# Editing a nanobody against the endonuclease VapC

Target sequence: MSGSNNVLLDSNILIYLSQKKLSIDEVFEDNCKYFISIISYMEILSYNFTSREEENFIHKLLSLFEIIDITKNIADQVIKLKKQRKIKLPDAIIVATTLHKNMTLYTNDQQLHSVENLKTKFFSVTH

Starting nanobody sequence: QVQLQESGGGLVQPGGSLRLSCTASESDYTVLVYGWYRQISGKERELVARIMFVGILADYSDSVKGRFTITRDNTKNTVYLQMNSLKRGDTAVYYCNALYQYDGRFDRIWGQGTQVTVSS

Predicted structure:
């Protein structure tokens, strides 16, 4: 994929958008295609949202993204990652998906910046 | 290519009202966010209002809250900015902006701008 950036969104980025702790202008950039992992889909929709407006926003927003399943190839990369470093399974799935699909990960988790060959964009969230 | 066409600018007295319109040229795109921005002479472009494709999520700058209302008509692919109680400090070029999705990609585009002048 040349001339564009394929982006995997961490579930916290989407939740912060629904809470207005991040703006659409900060996250969505020109000439980018946005994806989520199936693990993020499960995490986001299992939330107990406090308002119908927030819930409707999230459902609409998720409909815009392609969902990436956990394939055996991704699972094999998760296994390799967990043998190489101390990383929890949900994070390992996000990292493995990003690496396998040659994407950039949007996240607010600074610990992931240390993962070798992982392209990240970090977002700061103010209280 | 998507294009945005603004209209509705002009000259108005303080306390008056104007309604700006912004229409996207094609209907095959999903517009996520429409925004109205303005550039006051000698200053940087600033957000005035924006509205998500989920209709009740509108944001306003503090300087226009209570006076301006952004609305969206998806059947006409159009966004409106109702500007009431206009002040001389509202004089600016007003730009429409859209963040939209086409062919699996997100892109942002600006209109050419429409002049709003508040003067007696």
């Amino acid at each position: 994929m040349s001339g564009s950036n394929n982006v995997l969104l961490d579930s916290n980025i989407l939740i912060y958008l629904s809470q207005k702790k991040l703006s659409i202008d900060e996250v969505f950039e020109d000439n980018c295609k946005y994806f989520i992992s199936i693990i993020s889909y499960m995490e986001i929709l299992s939330y107990n949202f406090t308002s119908r407006e927030e819930e409707n926003f999230i459902h609409k927003l998720l409909s815009l993204f392609e969902i990436i399943d956990i394939t055996k190839n991704i699972a094999d990369q998760v296994i390799k990652l967990k043998k190489q470093r101390k990383i929890k399974l949900p994070d390992a799935i996000i990292v493995a998906t990003t690496l396998h699909k040659n994407m950039t990960l949007y996240t607010n988790d600074q610990q992931l910046h240390s993962v070798e060959n992982l392209k990240t964009k970090f977002f700061s969230v103010t209280h | 290519q998507v294009q945005l066409q603004e209209s509705g600018g002009g000259l108005v007295q303080p306390g008056g009202s104007l309604r700006l319109s912004c229409t996207a040229s094609e209907s095959d795109y999903t517009v996520l966010v429409y925004g109205w921005y303005r550039q006051i002479s000698g200053k940087e472009r600033e957000l005035v209002a924006r509205i998500m494709f989920v209709g009740i999520l509108a944001d306003y700058s503090d300087s226009v809250k209570g006076r301006f209302t952004i609305t969206r008509d998806n059947t006409k692919n159009t966004v409106y900015l109702q500007m009431n109680s206009l002040k001389r400090g509202d004089t600016a070029v007003y730009y429409c902006n859209a963040l939209y999705q086409y062919d699996g990609r997100f892109d942002r585009i600006w209109g050419q701008g429409t002049q709003v002048t508040v003067s007696s």

The target is the tRNA(fMet)-specific endonuclease VapC from an uncultured Sulfurovum species. The binder is a 120-residue nanobody. Numbering is sequential along each chain and follows no antibody scheme. All structures and binding effects here come from computation rather than measurement.

The site on VapC includes the hydrophobic residues Ile24, Phe28, Phe57, Leu64 and Phe65, the acidic Asp25 and Asp30, and a strand from Asn31 to Tyr34. The binder's CDR1 and CDR2 loops rest against target helices, while CDR3 forms backbone hydrogen bonds with the strand. Its framework residues Tyr37 and Arg50 both engage target Asp25.

## CDR1 and the helix at target Leu64

Trial 1 sets L32Y against the starting design, and its predicted binding is inferior. Binder Leu32 rests against target Leu64, whereas the tyrosine cannot be placed with confidence. The larger, more polar side chain may fit this spot poorly. The starting design remains the current lead.

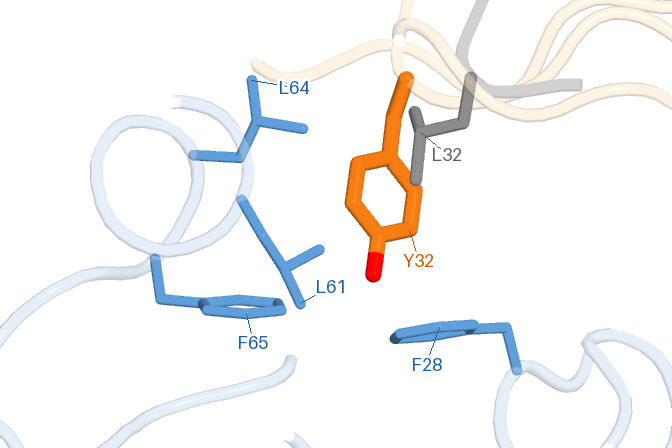
L32Y near target Phe28, Leu61, Leu64 and Phe65, with the old side chain in gray, the new one in orange and target residues in blue. Here and below, any dashes link polar atoms that lie close in one sampled model; some don't hold up in repeat predictions, and the text doesn't count them.

## CDR3 along the target strand

Trial 2 combines R105Y and D107N, and the variant looks like a better binder than the current lead in the model. Binder Arg105 only grazes target Asn31, Cys32 and Lys33, while the tyrosine lies against them. Binder Asn107 keeps the aspartate's hydrogen bond to the target Asn31 backbone. Closer packing may help, as may removing like charges near target Lys33 and Asp30, but this trial cannot separate the edits. Both are carried forward.

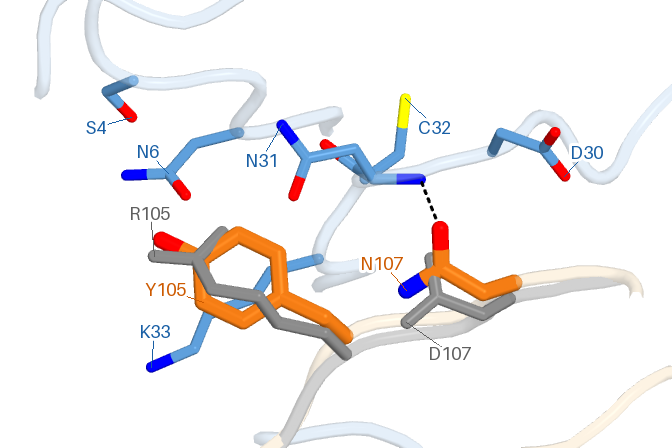
R105Y and D107N beside target Asp30, Asn31, Cys32 and Lys33.

## CDR2 near target Lys20

In trial 3, L57N likely ties with the current lead on predicted binding. Binder Leu57 here just brushes target Lys20, and the asparagine is similarly loose against target Lys20 and Phe57, so there may be little to lose. Binder Val54 also leaves target Phe57 and Lys60, without evident cost. Leucine stays.

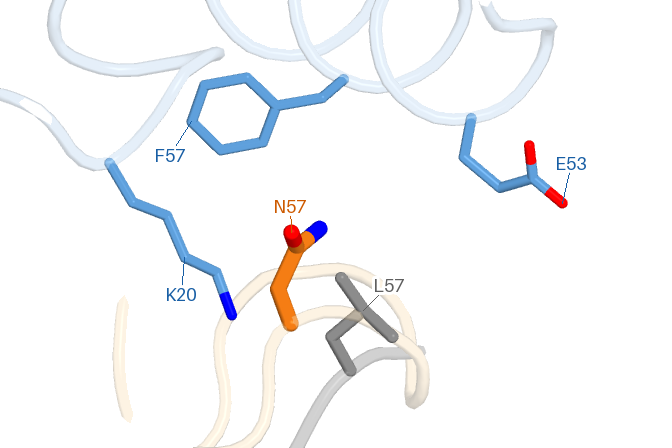
L57N with target Lys20, Glu53 and Phe57.

## CDR3 around target Asp25 and Phe28

In trial 4, N107D with R108K is predicted to weaken binding. Either residue at binder position 107 bonds to the target Asn31 backbone. Binder Lys108 keeps the backbone hydrogen bond to target Asp30 and settles against that residue, but loses arginine's salt bridge and packing with target Asp25. The shorter lysine may lack the reach, although the restored negative charge at 107 could also contribute. Neither edit is kept.

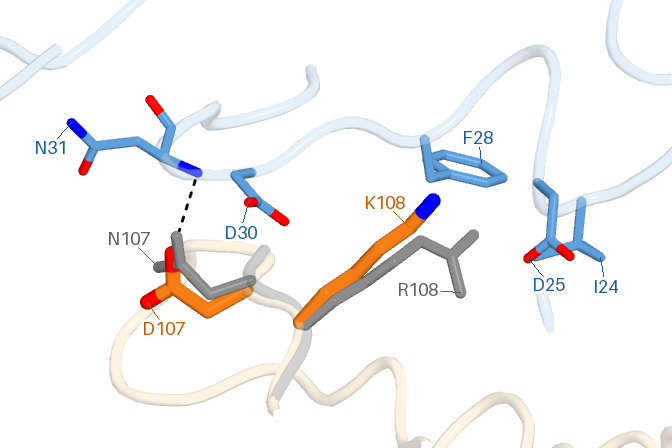
N107D and R108K with target Asp25, Phe28, Asp30 and Asn31.

Trial 5 makes F106L, which in this model appears to leave the binder worse at binding VapC. Binder Phe106 sits among target Phe28, Tyr34 and Phe65, with its backbone paired to target Asn31 and Cys32. Leucine preserves all of this except the Phe65 contact. Binder Val54 also loses its packing, and binder Asn107 its bond to target Asn31, so the cost may extend beyond a less well filled aromatic cluster. Phenylalanine stays.

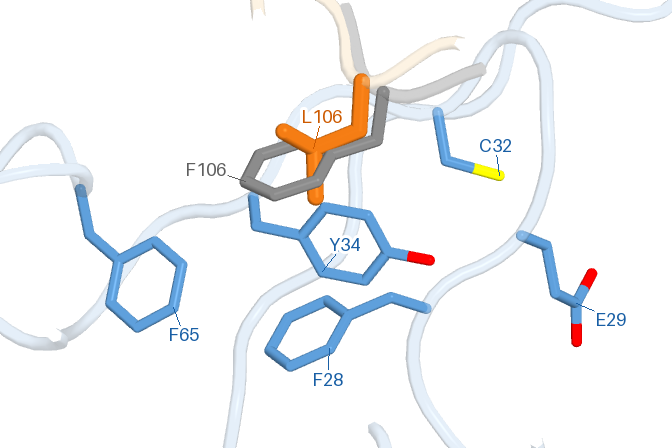
F106L among target Phe28, Cys32, Tyr34 and Phe65.

## The surface around target Phe57 and the strand entrance

In trial 6, introducing V33F raises the binder's predicted affinity. In CDR1, Val33 touches only target Ile24, whereas the phenylalanine spans target Ile24 and Phe57. The larger ring plausibly buries more of this hydrophobic surface. Binder Met52 also gains contact with target Lys60, and binder Arg108 adds a hydrogen bond to the target Phe28 backbone. V33F joins the current lead.

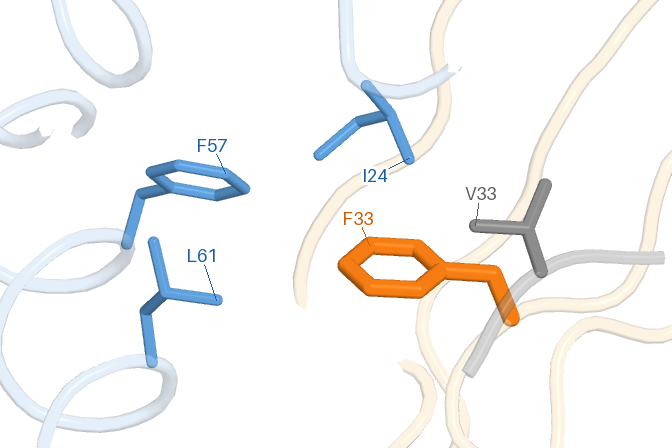
V33F with target Ile24, Phe57 and Leu61.

Trial 7 sets L57S with N107T against the current lead, and computed binding is inferior. Binder Leu57 by now lies against target Glu53 and Phe57, while the small, polar serine holds no lasting contact. Binder Thr107 only skims target Asp30, giving up asparagine's packing and its hydrogen bond to target Asn31. Binder Phe33 also slips off target Phe57. Either edit could be responsible, and both are dropped.

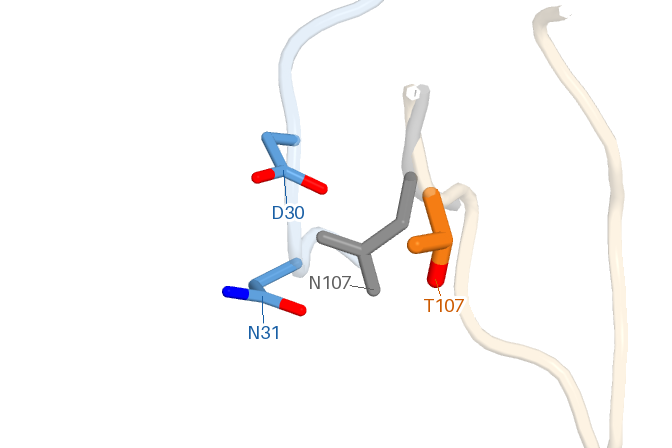
N107T beside target Asp30 and Asn31.

## CDR3 at the acidic patch and aromatic cluster

The R108V variant of trial 8 looks like a worse binder than the current lead in the prediction. Valine retains the backbone hydrogen bond to target Asp30 and rests against it. Being short and uncharged, it cannot replace arginine's salt bridge to target Asp25 or its bond to the target Phe28 backbone, which probably explains the result. Binder Asn107 loses its hold on target Asp30 and Asn31 as well. Arginine stays.

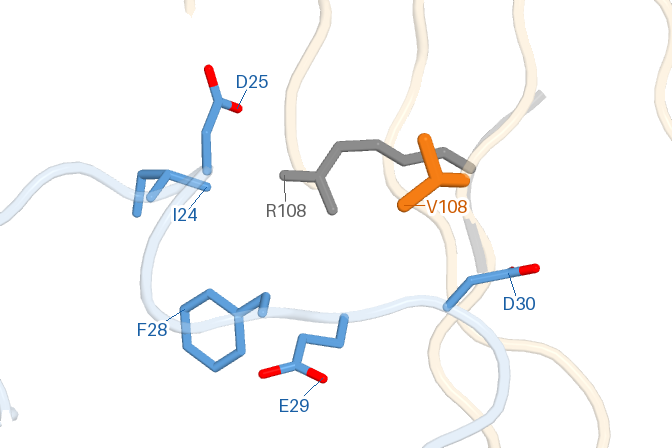
R108V with target Asp25, Phe28 and Asp30.

In trial 9, F106Y likely loses to the current lead on predicted binding. Tyrosine keeps the strand pairing and the contacts with target Phe28 and Tyr34, but no longer meets target Phe65. Its hydroxyl may be awkward to accommodate in these largely nonpolar surroundings. The edit is discarded.

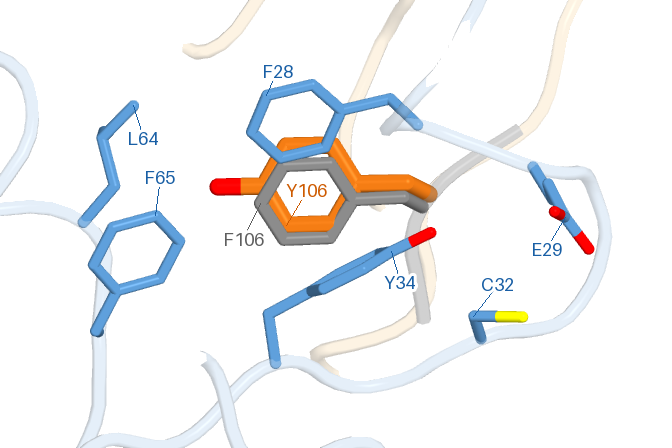
F106Y among target Phe28, Tyr34, Leu64 and Phe65.

In trial 10, R108G greatly weakens modelled binding. Of the arginine's interactions, only the backbone hydrogen bond to target Asp30 survives. CDR1 changes too, as binder Leu32 trades target Leu64 for Phe28 and binder Phe33 leaves target Phe57. Like lysine and valine, glycine misses target Asp25. It also lacks their packing against target Asp30 and may loosen the loop, which could explain the larger penalty. The current lead stands.

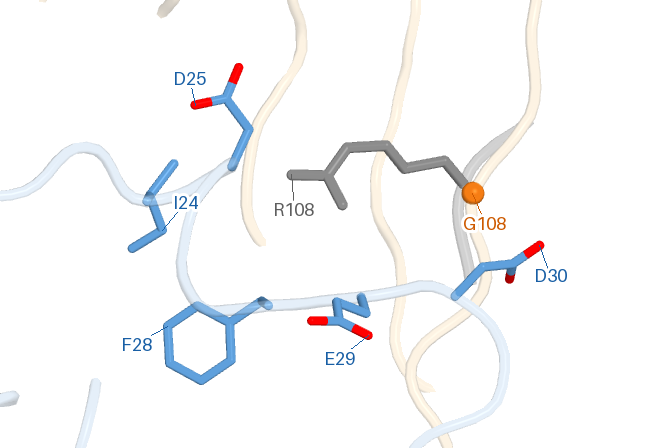
R108G with target Asp25, Phe28 and Asp30.

## CDR2 and the helix at target Glu53

Trial 11 pairs F53V with A58T, which in this model appear to leave the binder better at binding VapC. Binder Phe53 touches target Lys60 and Leu64 in the starting design but has no persistent partner in the current lead, and neither does the valine. Binder Thr58 just reaches target Glu53, where alanine makes no stable contact, while binder Leu57 loses its packing there. These contacts do not explain the gain. Both edits are carried forward.

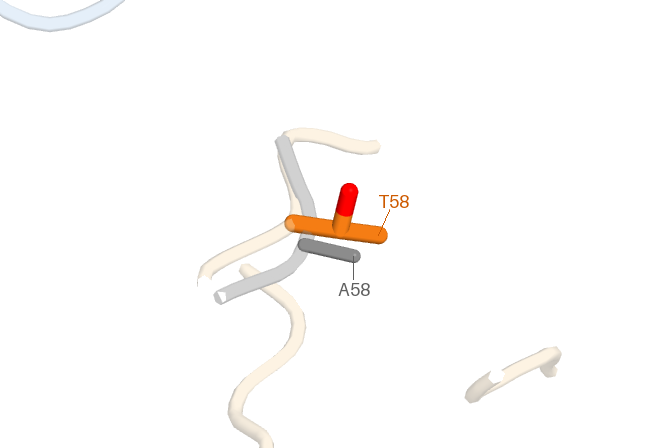
A58T, with no target residue close enough to be drawn.

In trial 12, introducing L57W raises computed affinity. Binder Leu57 now contacts only target Phe57, while tryptophan also covers target Lys20 and Glu53. Binder Thr58 gains a backbone hydrogen bond to that glutamate. The broad indole probably suits a surface formed by an aromatic ring and the hydrocarbon stems of charged side chains. This variant becomes the current lead.

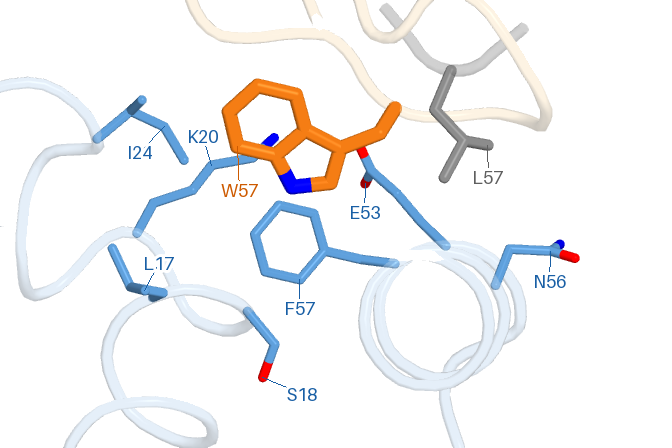
L57W with target Lys20, Glu53, Phe57 and their neighbours.

## The target strand and adjoining hydrophobic surface

Trial 13 sets Y105F against the current lead, and predicted binding is indistinguishable. Both rings lie along target Asn31, Cys32 and Lys33, suggesting that the hydroxyl contributes little. New contacts from binder Phe105 to target Met1 and from binder Phe106 to target Phe65 bring no clear benefit. Tyrosine stays.

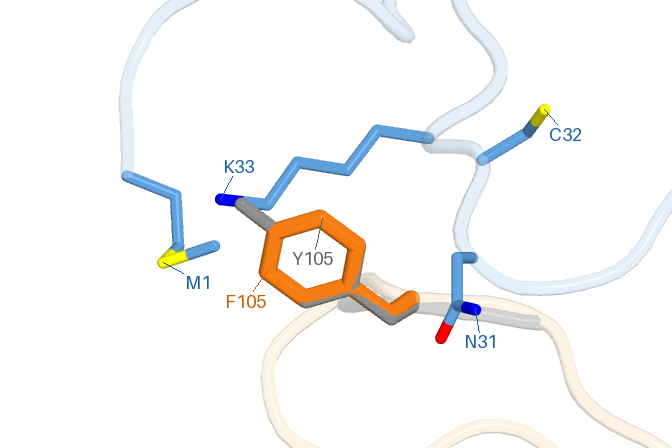
Y105F beside target Met1, Asn31, Cys32 and Lys33.

Trial 14 combines L32M and Q101F, and the modelled variant looks like a worse binder than the current lead. Binder Met32 extends beyond target Leu64 to Phe57, Lys60 and Leu61. In CDR3, Phe101 meets target Phe28, Leu61, Leu64 and Phe65 but forfeits glutamine's hydrogen bond to the Leu64 backbone. Binder Asp103 gains a salt bridge to target Lys33, while binder Val54 and Leu99 lose packing and binder Asn107 loses its bond to target Asn31. The added bulk may displace interactions worth more than it supplies, though neither edit is tested alone. Both are dropped.

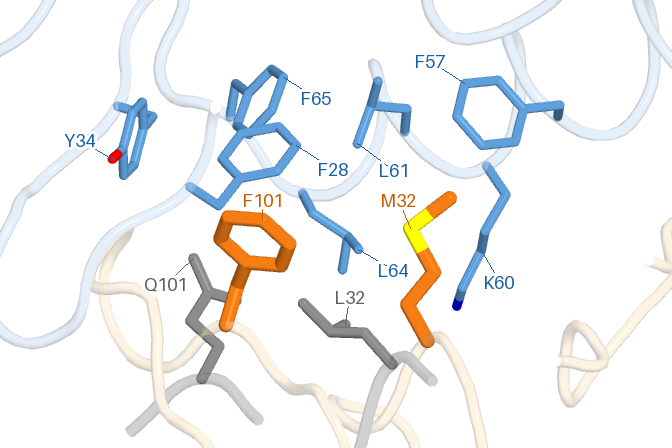
L32M and Q101F among target Phe28, Phe57, Lys60, Leu61, Leu64 and Phe65.

Trial 15 repeats F106L, which now likely ties with the current lead on predicted binding. Both residues keep the strand pairing and touch target Phe28 and Tyr34. This time leucine reaches target Phe65 and phenylalanine does not, the reverse of trial 5. The intervening edits may have changed how the loop sits. Phenylalanine is retained.

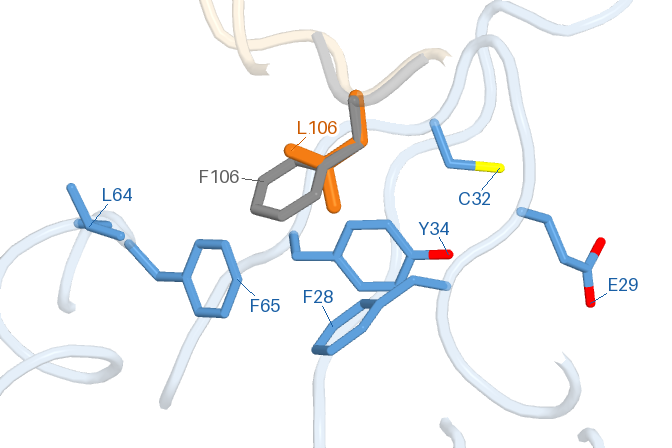
F106L with target Phe28, Tyr34, Leu64 and Phe65.

## The whole interface

The best design is the one from trial 12, carrying V33F, F53V, L57W, A58T, R105Y and D107N. It is predicted to bind far better than the starting design, and its interface is modelled with confidence.

Final sequence: QVQLQESGGGLVQPGGSLRLSCTASESDYTVLFYGWYRQISGKERELVARIMVVGIWTDYSDSVKGRFTITRDNTKNTVYLQMNSLKRGDTAVYYCNALYQYDGYFNRIWGQGTQVTVSS

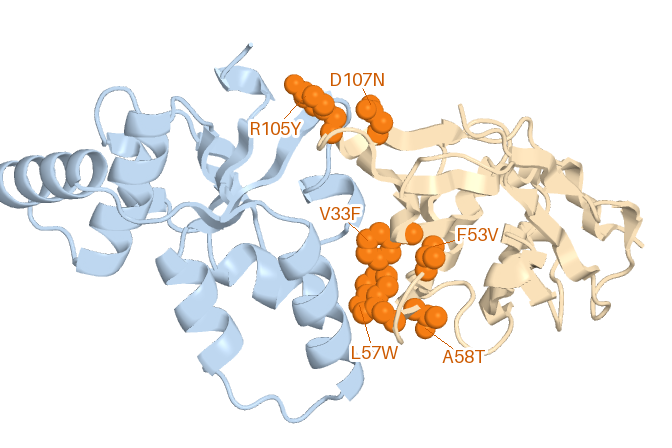
The final complex, with the target in pale blue, the binder in pale orange and side chains that differ from the start as orange spheres.

The predictions favor arginine at binder position 108, which in the final design forms salt bridges with target Asp25 and Asp30. Beside it, they favor a CDR3 paired with the target strand, with tyrosine or phenylalanine at 105. Binder Asn107 belongs to this arrangement, though its effect is never isolated. Phenylalanine is the most dependable choice at binder position 106, facing target Phe28 and Tyr34, and leucine matches it in only one background.

On the helices, the predictions favor large aromatic side chains, with binder Phe33 and Trp57 both meeting target Phe57. Binder Val53 and Thr58 are supported only as a pair. Binder Tyr37 and Arg50 still engage target Asp25, but remain untested.

The changes to avoid on the binder are replacing Arg108, above all with glycine, and placing tyrosine at 32 or 106. The predictions also disfavor L57S with N107T, and L32M with Q101F, where broader hydrophobic contact comes at the expense of hydrogen bonds to the target backbone.